User: A phenylalanine lies among the helices of this site on SCY1-like protein 2 from Arachnida. How does this minibinder meet it?

Target: MEPAVHALQYLDVIQMKDSTHKSHFYHSLQGTLFSIPKKLWFQHVLPSLKTELQSPEVLAAALQPLLFMIEESTVEEYQNEILPVFRTVFSMPKSVQATVTLLENLDIIMKKTPKSDIKADVLPMLYSAFESTTPQIQCAALQAVTQISDILEEQAVRKMVLPRTKQVFDNNSGVKASNKFHYLRE

Starting binder: MSPKERREAQIARKQKRLRKLAGLLIKKAVKIAKGQATPDDIAKAPDYYMEMLEIVDEIDELRAQN

Modelled complex:
């Protein structure tokens, strides 16, 4: 059976599958999307993913095929077809894995997303990630900023980069022992 | 070029340097956070941070000259 046909048939009954089977399917779907015409991405795949993106248990896995479609779509295709579905993700509770996945793909998201959506949804997520106490999210947030450092605004450097890097240094005994930071703590 | 335009040009150059240093600093900070920093990384990261703070102060001074 053609892999594309099998994938589309599976999507038709996806709501009958448990979270483990859904997650395995979503990880494999990325490779199969090459074989599915983009028209069917927007008319079949995305509508099926929309309901799944509302489930915290499968969100991290469902983001994989979604982010692949974003990367392989033009800016116009993304903004018209994918972005309305993708917007809902930013307001949802997200697992550590889902948050890390979004941060690891921030460069693609920033390149194609309208400035109003970046300001309203994307930047608040990034700022919240900098305040996280979870090491995987902290690391992913720092790494995400390296991907967009060329376009960093002065206020992002003042409010986000400098405080977070200071905290990283203060948490490291080798750097923490340096007298160079002493006057700034006051 | 007017004095105001000269100050704005100076600020723009400092903002460009600040972005470049931010990129370098963040790369070092990631290595430090992961426990993968070399002794050279640990030595250089504070220097980048301090230079950036100096640039921020210089921008504030230029803006205060109104």
């Amino acid at each position: 059976m053609e892999p594309a046909v099998h994938a589309l048939q599976y999507l038709d009954v996806i709501q009958m599958k448990d979270s483990t089977h859904k997650s395995h399917f979503y990880h494999s779907l990325q490779g199969t999307l090459f074989s599915i015409p983009k028209k069917l991405w927007f008319q079949h795949v995305l509508p099926s993913l929309k309901t799944e993106l509302q489930s915290p248990e499968v969100l991290a896995a469902a983001l994989q095929p979604l982010l692949f479609m974003i990367e392989e779509s033009t800016v116009e295709e993304y903004q018209n077809e994918i972005l309305p579905v993708f917007r809902t993700v930013f307001s949802m509770p997200k697992s550590v894995q889902a948050t890390v996945t979004l941060l690891e793909n921030l460069d693609i998201i920033m390149k194609k997303t309208p400035k109003s959506d970046i300001k309203a949804d994307v930047l608040p997520m990034l700022y919240s990630a900098f305040e996280s106490t979870t090491p995987q999210i902290q690391c992913a947030a720092l790494q995400a900023v390296t991907q967009i450092s060329d376009i960093l605004e002065e206020q992002a450097v003042r409010k986000m980069v400098l405080p977070r890097t200071k905290q990283v240094f203060d948490n490291n005994s080798g750097v923490k022992a340096s007298n160079k930071f002493h006057y700034l703590r006051e | 070029m007017s004095p105001k335009e000269r100050r704005e040009a100076q600020i723009a150059r400092k903002q460009k340097r600040l972005r470049k240093l931010a990129g370098l600093l963040i790369k070092k900070a990631v290595k430090i956070a992961k426990g993968q920093a070399t002794p050279d990384d640990i030595a250089k990261a504070p220097d980048y941070y301090m230079e950036m703070l100096e640039i921020v102060d210089e921008i504030d001074e230029l803006r205060a000259q109104n």

Model: Two binder helices cover the target's Phe169 and nearby hydrophobic residues, with salt bridges to its Glu154, Arg158 and Lys180. All structures and outcomes here are computed, with no experimental check. Residues numbered above 100 are the target's; the rest are the binder's.

User: The starting design is the baseline. What about leucine in place of Ala29, which rests on Thr165 from the first helix?

Model: The score is essentially unchanged. Leucine also reaches Leu142, Val168 and Phe169, but the binder's Leu25 and Ile32 lose Phe169, so gains and losses may cancel.

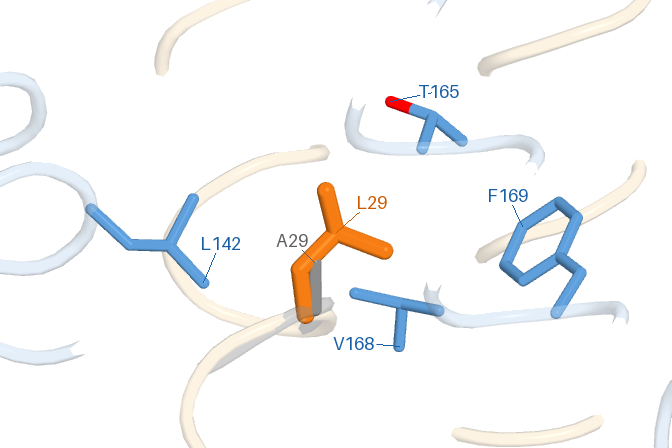
Leucine in place of Ala29 near Leu142, Thr165, Val168 and Phe169, with the old side chain gray, the new orange and target residues blue. These views use one predicted model apiece and draw its polar contacts as dashes; a bond that most other predictions lack is treated as absent in the text.

User: And valine in place of Ala22, which grazes Leu152, Val157 and Val161?

Model: The predicted effect is neutral. Valine sits against all three and Ser149, while Lys34 loses its hydrogen bond to Gln143, perhaps offsetting the closer fit.

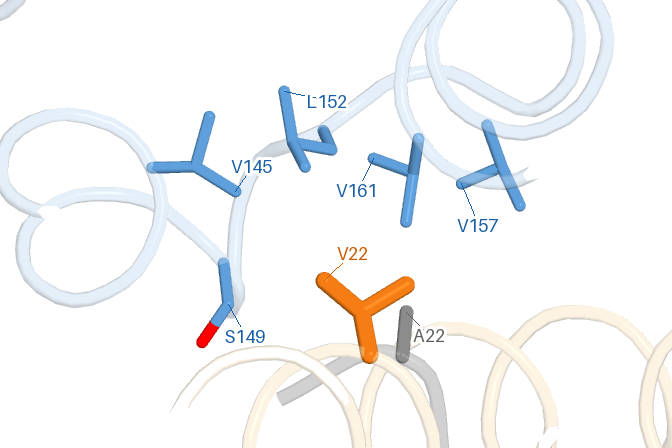
Valine in place of Ala22, near Ser149, Leu152, Val157 and Val161.

User: On the second helix, Ile42 leans on Val175. What does glutamine in its place do?

Model: It is predicted to be tolerated. Glutamine keeps that contact, which apparently needs no strictly hydrophobic partner.

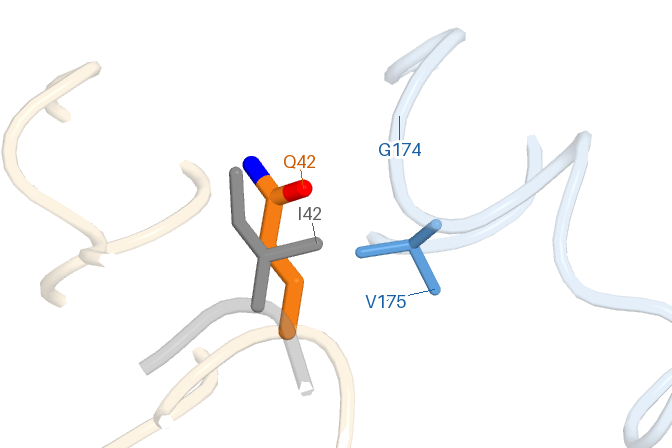
Glutamine in place of Ile42, beside Gly174 and Val175.

User: Suppose there is valine in place of Ala45, against Phe169, and methionine in place of Leu53, which brushes Leu162?

Model: The pair scores level with the baseline. Valine keeps Phe169, and methionine only skims Leu162 and Tyr183. Phe169 trades Leu25 and Ile32 for Ile42 and Pro46, plausibly an even exchange.

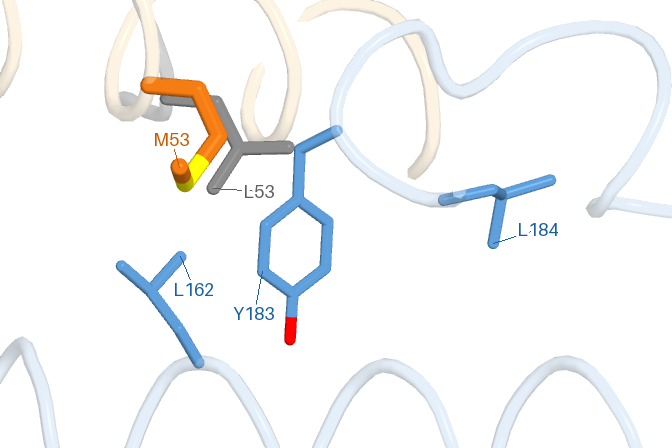
Methionine in place of Leu53, near Leu162, Tyr183 and Leu184.

User: What about glycine in place of Pro46, which lies against Lys180 and Phe181?

Model: Little change is expected. Glycine hardly reaches Phe181, Ile42 leaves Val175, and the Asp47 salt bridge to Lys180 disappears. Met50 picks up Phe181, possibly compensating.

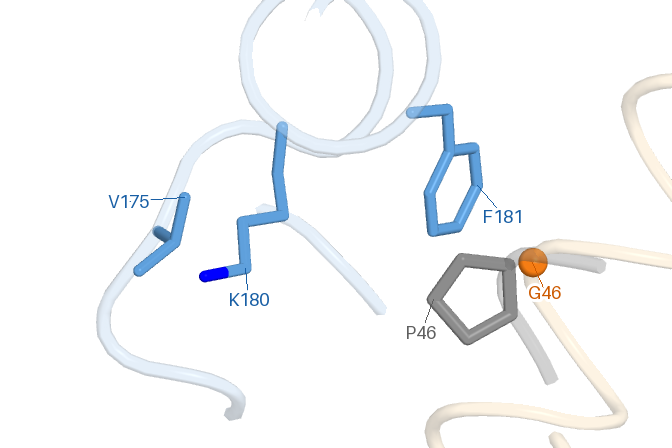
Glycine in place of Pro46, near Val175, Lys180 and Phe181.

User: How about serine in place of Ala29, on Thr165, with methionine in place of Ala33, which just reaches Val168?

Model: This variant is predicted to improve binding and becomes the baseline. Serine touches Thr165 and Val168, while methionine spans Gln138, Cys139 and Val168. The long, flexible side chain may cover surface that alanine leaves open, but neither substitution can be credited alone.

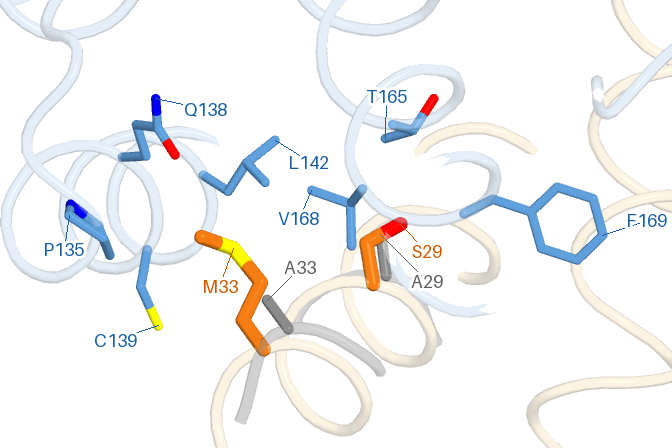
Serine in place of Ala29 and methionine in place of Ala33, near Gln138, Cys139, Thr165 and Val168.

User: Ile42 now has no stable target contact. What happens with threonine in its place?

Model: The score hardly moves. Threonine only brushes Asn172; as with glutamine, the position seems undemanding.

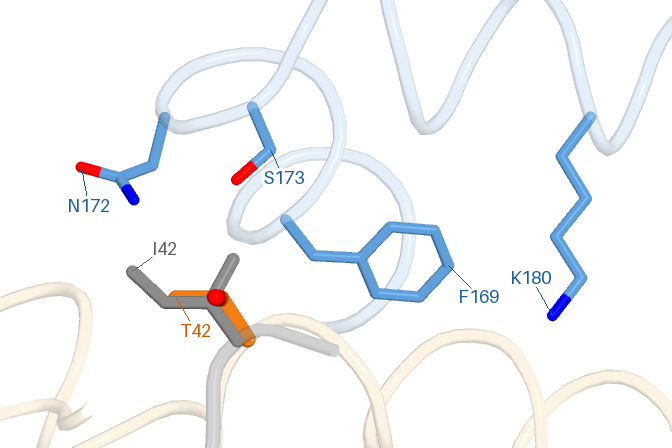
Threonine in place of Ile42, near Phe169, Asn172 and Ser173.

User: And serine in place of Met50, currently without a steady partner, plus leucine in place of Val56, against Arg158?

Model: Together they are predicted to be tolerated. Serine finds no lasting contact either. Leucine keeps Arg158 and adds Glu154, but Ile59 loses Glu154, so the contact seems merely to change hands.

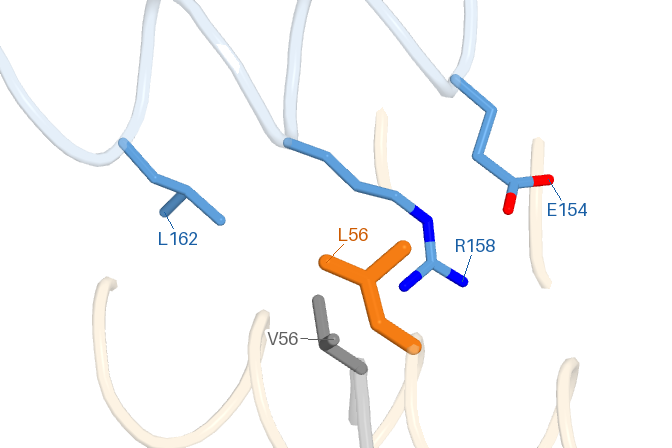
Leucine in place of Val56, near Glu154, Arg158 and Leu162.

User: What about isoleucine in place of Ala22, with its faint contacts to Leu152, Val157 and Val161?

Model: It is superior by the score and joins the baseline. Isoleucine meets Ser149, as does Arg19, which gives up Ile151, Leu152 and its hydrogen bond to the Asp150 backbone. Ile32 gains Ser173 and Ile42 gains Phe169. The larger side chain may reseat the binder, though the contacts do not clearly explain its advantage over valine.

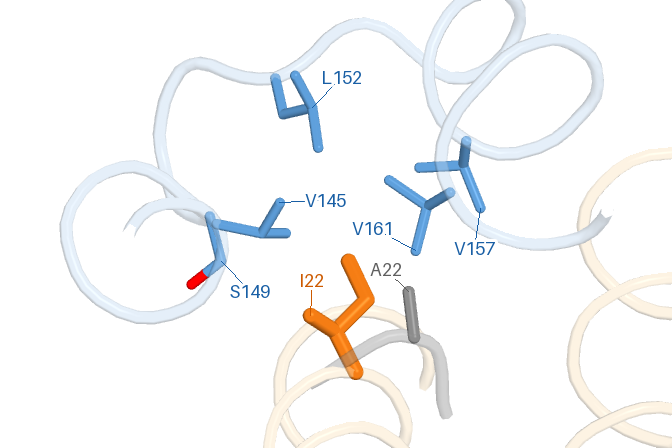
Isoleucine in place of Ala22, near Ser149, Leu152, Val157 and Val161.

User: What does arginine in place of Ala45, against Phe169, do?

Model: It is predicted to be severely damaging. Arginine touches Phe169 and Phe181 and forms a salt bridge with Asp170, yet Leu18 loses Val157, Ile32 loses Ser173 and Pro46 loses Phe169. A long, positive side chain probably fits poorly here, near Lys166.

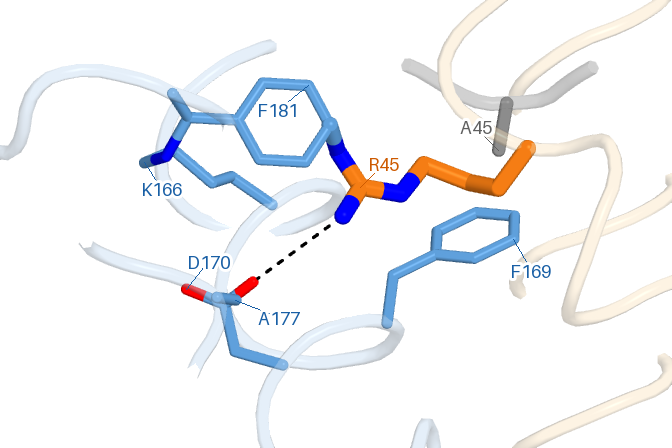
Arginine in place of Ala45, among Lys166, Phe169, Asp170 and Phe181.

User: And serine in place of Arg63, which forms a salt bridge with Glu154?

Model: The predicted effect is negative. Serine makes no steady contact, the binder shifts, and Gln15 loses its hydrogen bond to Glu154. The charge pair likely anchors this end of the interface.

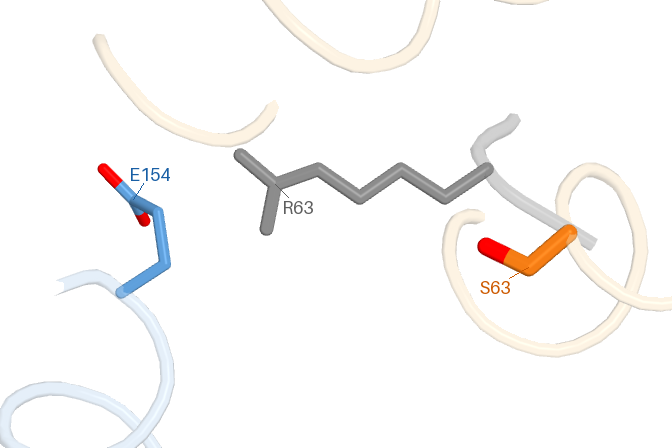
Serine in place of Arg63, with Glu154.

User: What about leucine in place of Met33, which contacts Cys139 and Val168?

Model: The two score about equally. Leucine keeps both contacts and touches Gln138, suggesting that either sizeable hydrophobic side chain serves.

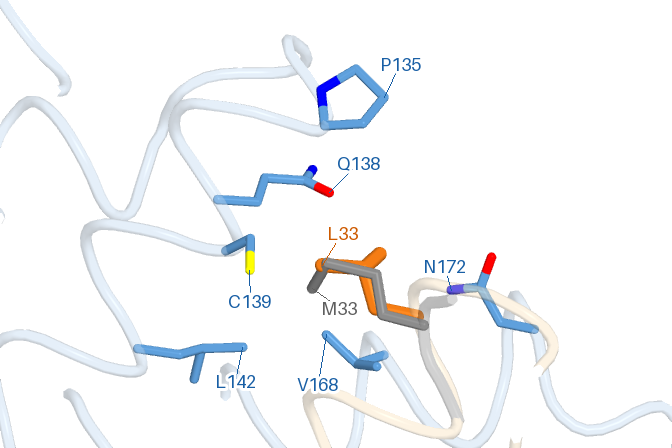
Leucine in place of Met33, near Gln138, Cys139 and Val168.

User: Tyr49 lies against Leu162, Lys166, Phe181 and Leu184. How does lysine in its place fare?

Model: No clear change is predicted, although the binder shifts. Lysine retains only Lys166 and forms a salt bridge with Asp170, which may make up for the lost hydrophobic contacts.

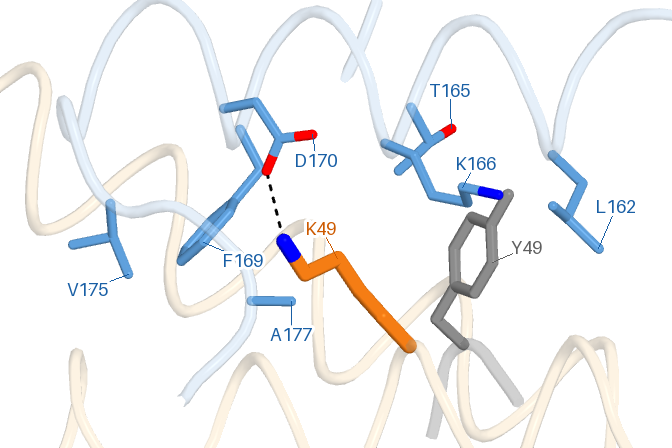
Lysine in place of Tyr49, near Leu162, Lys166 and Asp170.

User: And glutamine in place of Arg63, the salt-bridge partner of Glu154?

Model: That is expected to hurt. Glutamine only grazes Arg158, the binder moves, and Gln15 again loses its hydrogen bond to Glu154. Neither uncharged replacement matches arginine, which points to the positive charge.

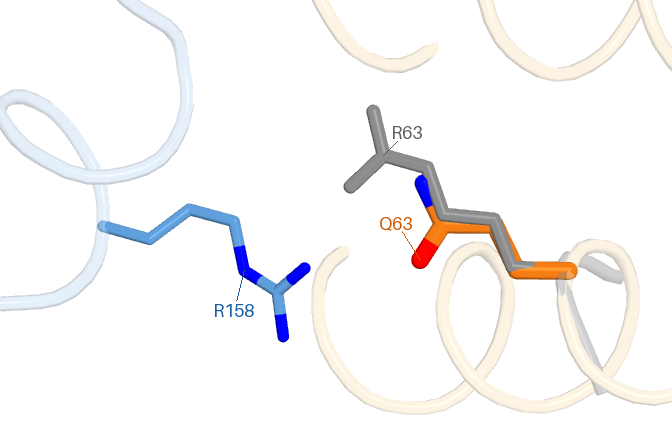
Glutamine in place of Arg63, near Arg158, with the old binder laid onto the new pose.

User: What about alanine in place of Ile26, which sits against Leu142 and Thr146?

Model: The predicted effect is positive, and this becomes the baseline. Alanine contacts Val145. Ile22 moves from Ser149 to Val157, Arg19 regains its hydrogen bond to the Asp150 backbone, and Gln15 adds contact with Glu154, although Ile32 loses Val168 and Ile42 loses Phe169. Less bulk may let the first helix settle more snugly.

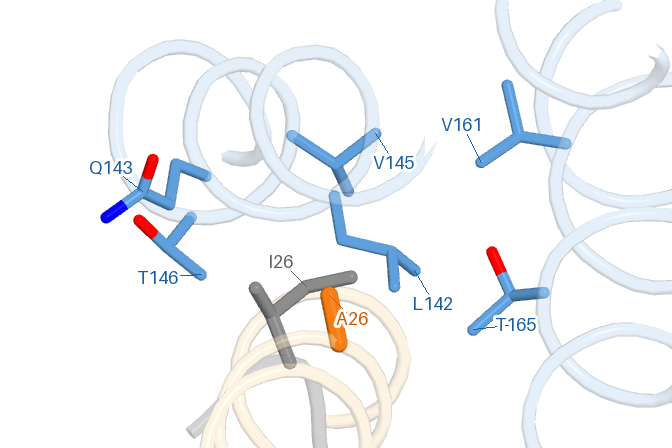
Alanine in place of Ile26, near Leu142, Val145 and Thr146.

User: And arginine in place of Lys27, which skims Thr146?

Model: It makes no appreciable difference to the score. Arginine has the same charge and the same faint contact, probably too peripheral to matter.

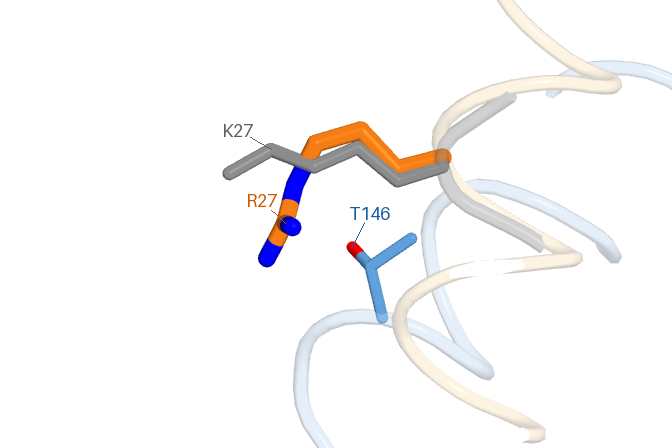
Arginine in place of Lys27, beside Thr146.

User: What about glutamate in place of Lys27, by Thr146, together with glutamate in place of Ala45, against Phe169?

Model: The combination is predicted to be tolerated, and the baseline stays. Glu27 still just skims Thr146. Glu45 keeps Phe169 and forms a salt bridge with Lys166, perhaps offset by the like charge of nearby Asp170. Arginine's penalty here may therefore reflect its length or positive charge, since some growth is accommodated.

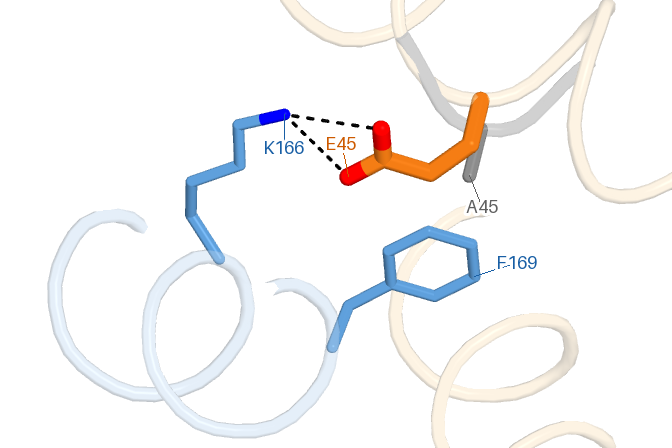
Glutamate in place of Ala45, beside Lys166 and Phe169.

User: Which design is best overall?

Model: The one carrying Ile22, Ala26, Ser29 and Met33. It is far superior to the start by the score, and its interface is predicted with confidence.

Final binder: MSPKERREAQIARKQKRLRKLIGLLAKKSVKIMKGQATPDDIAKAPDYYMEMLEIVDEIDELRAQN

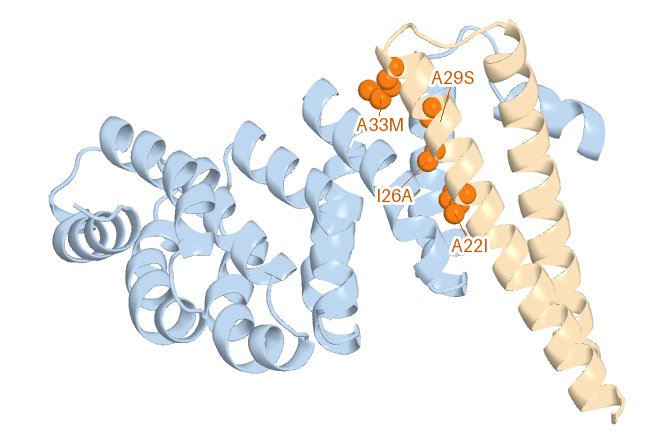
The final complex, with the target pale blue, the binder pale orange and side chains that differ from the start as orange spheres.

User: What does this target want from a binder?

Model: The predictions favor a first helix that combines large and small side chains. Isoleucine at 22 covers Val157, Val161, Leu162 and Thr165, while a small alanine at 26 faces Val145. Serine at 29 is favored together with methionine at 33, which spreads over Pro135, Gln138, Cys139, Leu142 and Val168; leucine at 33 scores similarly.

On the second helix, they favor arginine at 63 opposite Glu154. Asp60 pairs with Arg158, though no variant probes it. Alanine suffices at 45 against Phe169, with valine and glutamate tolerated in paired substitutions. Tyr49 covers Leu162, Lys166 and Phe181 but can give way to lysine, and positions 27, 42 and 46 appear permissive.

The predictions argue against arginine at 45, serine or glutamine at 63, and isoleucine's bulk at 26 once Ile22 is present. A new contact or salt bridge is not expected to help automatically, since it often comes with losses elsewhere.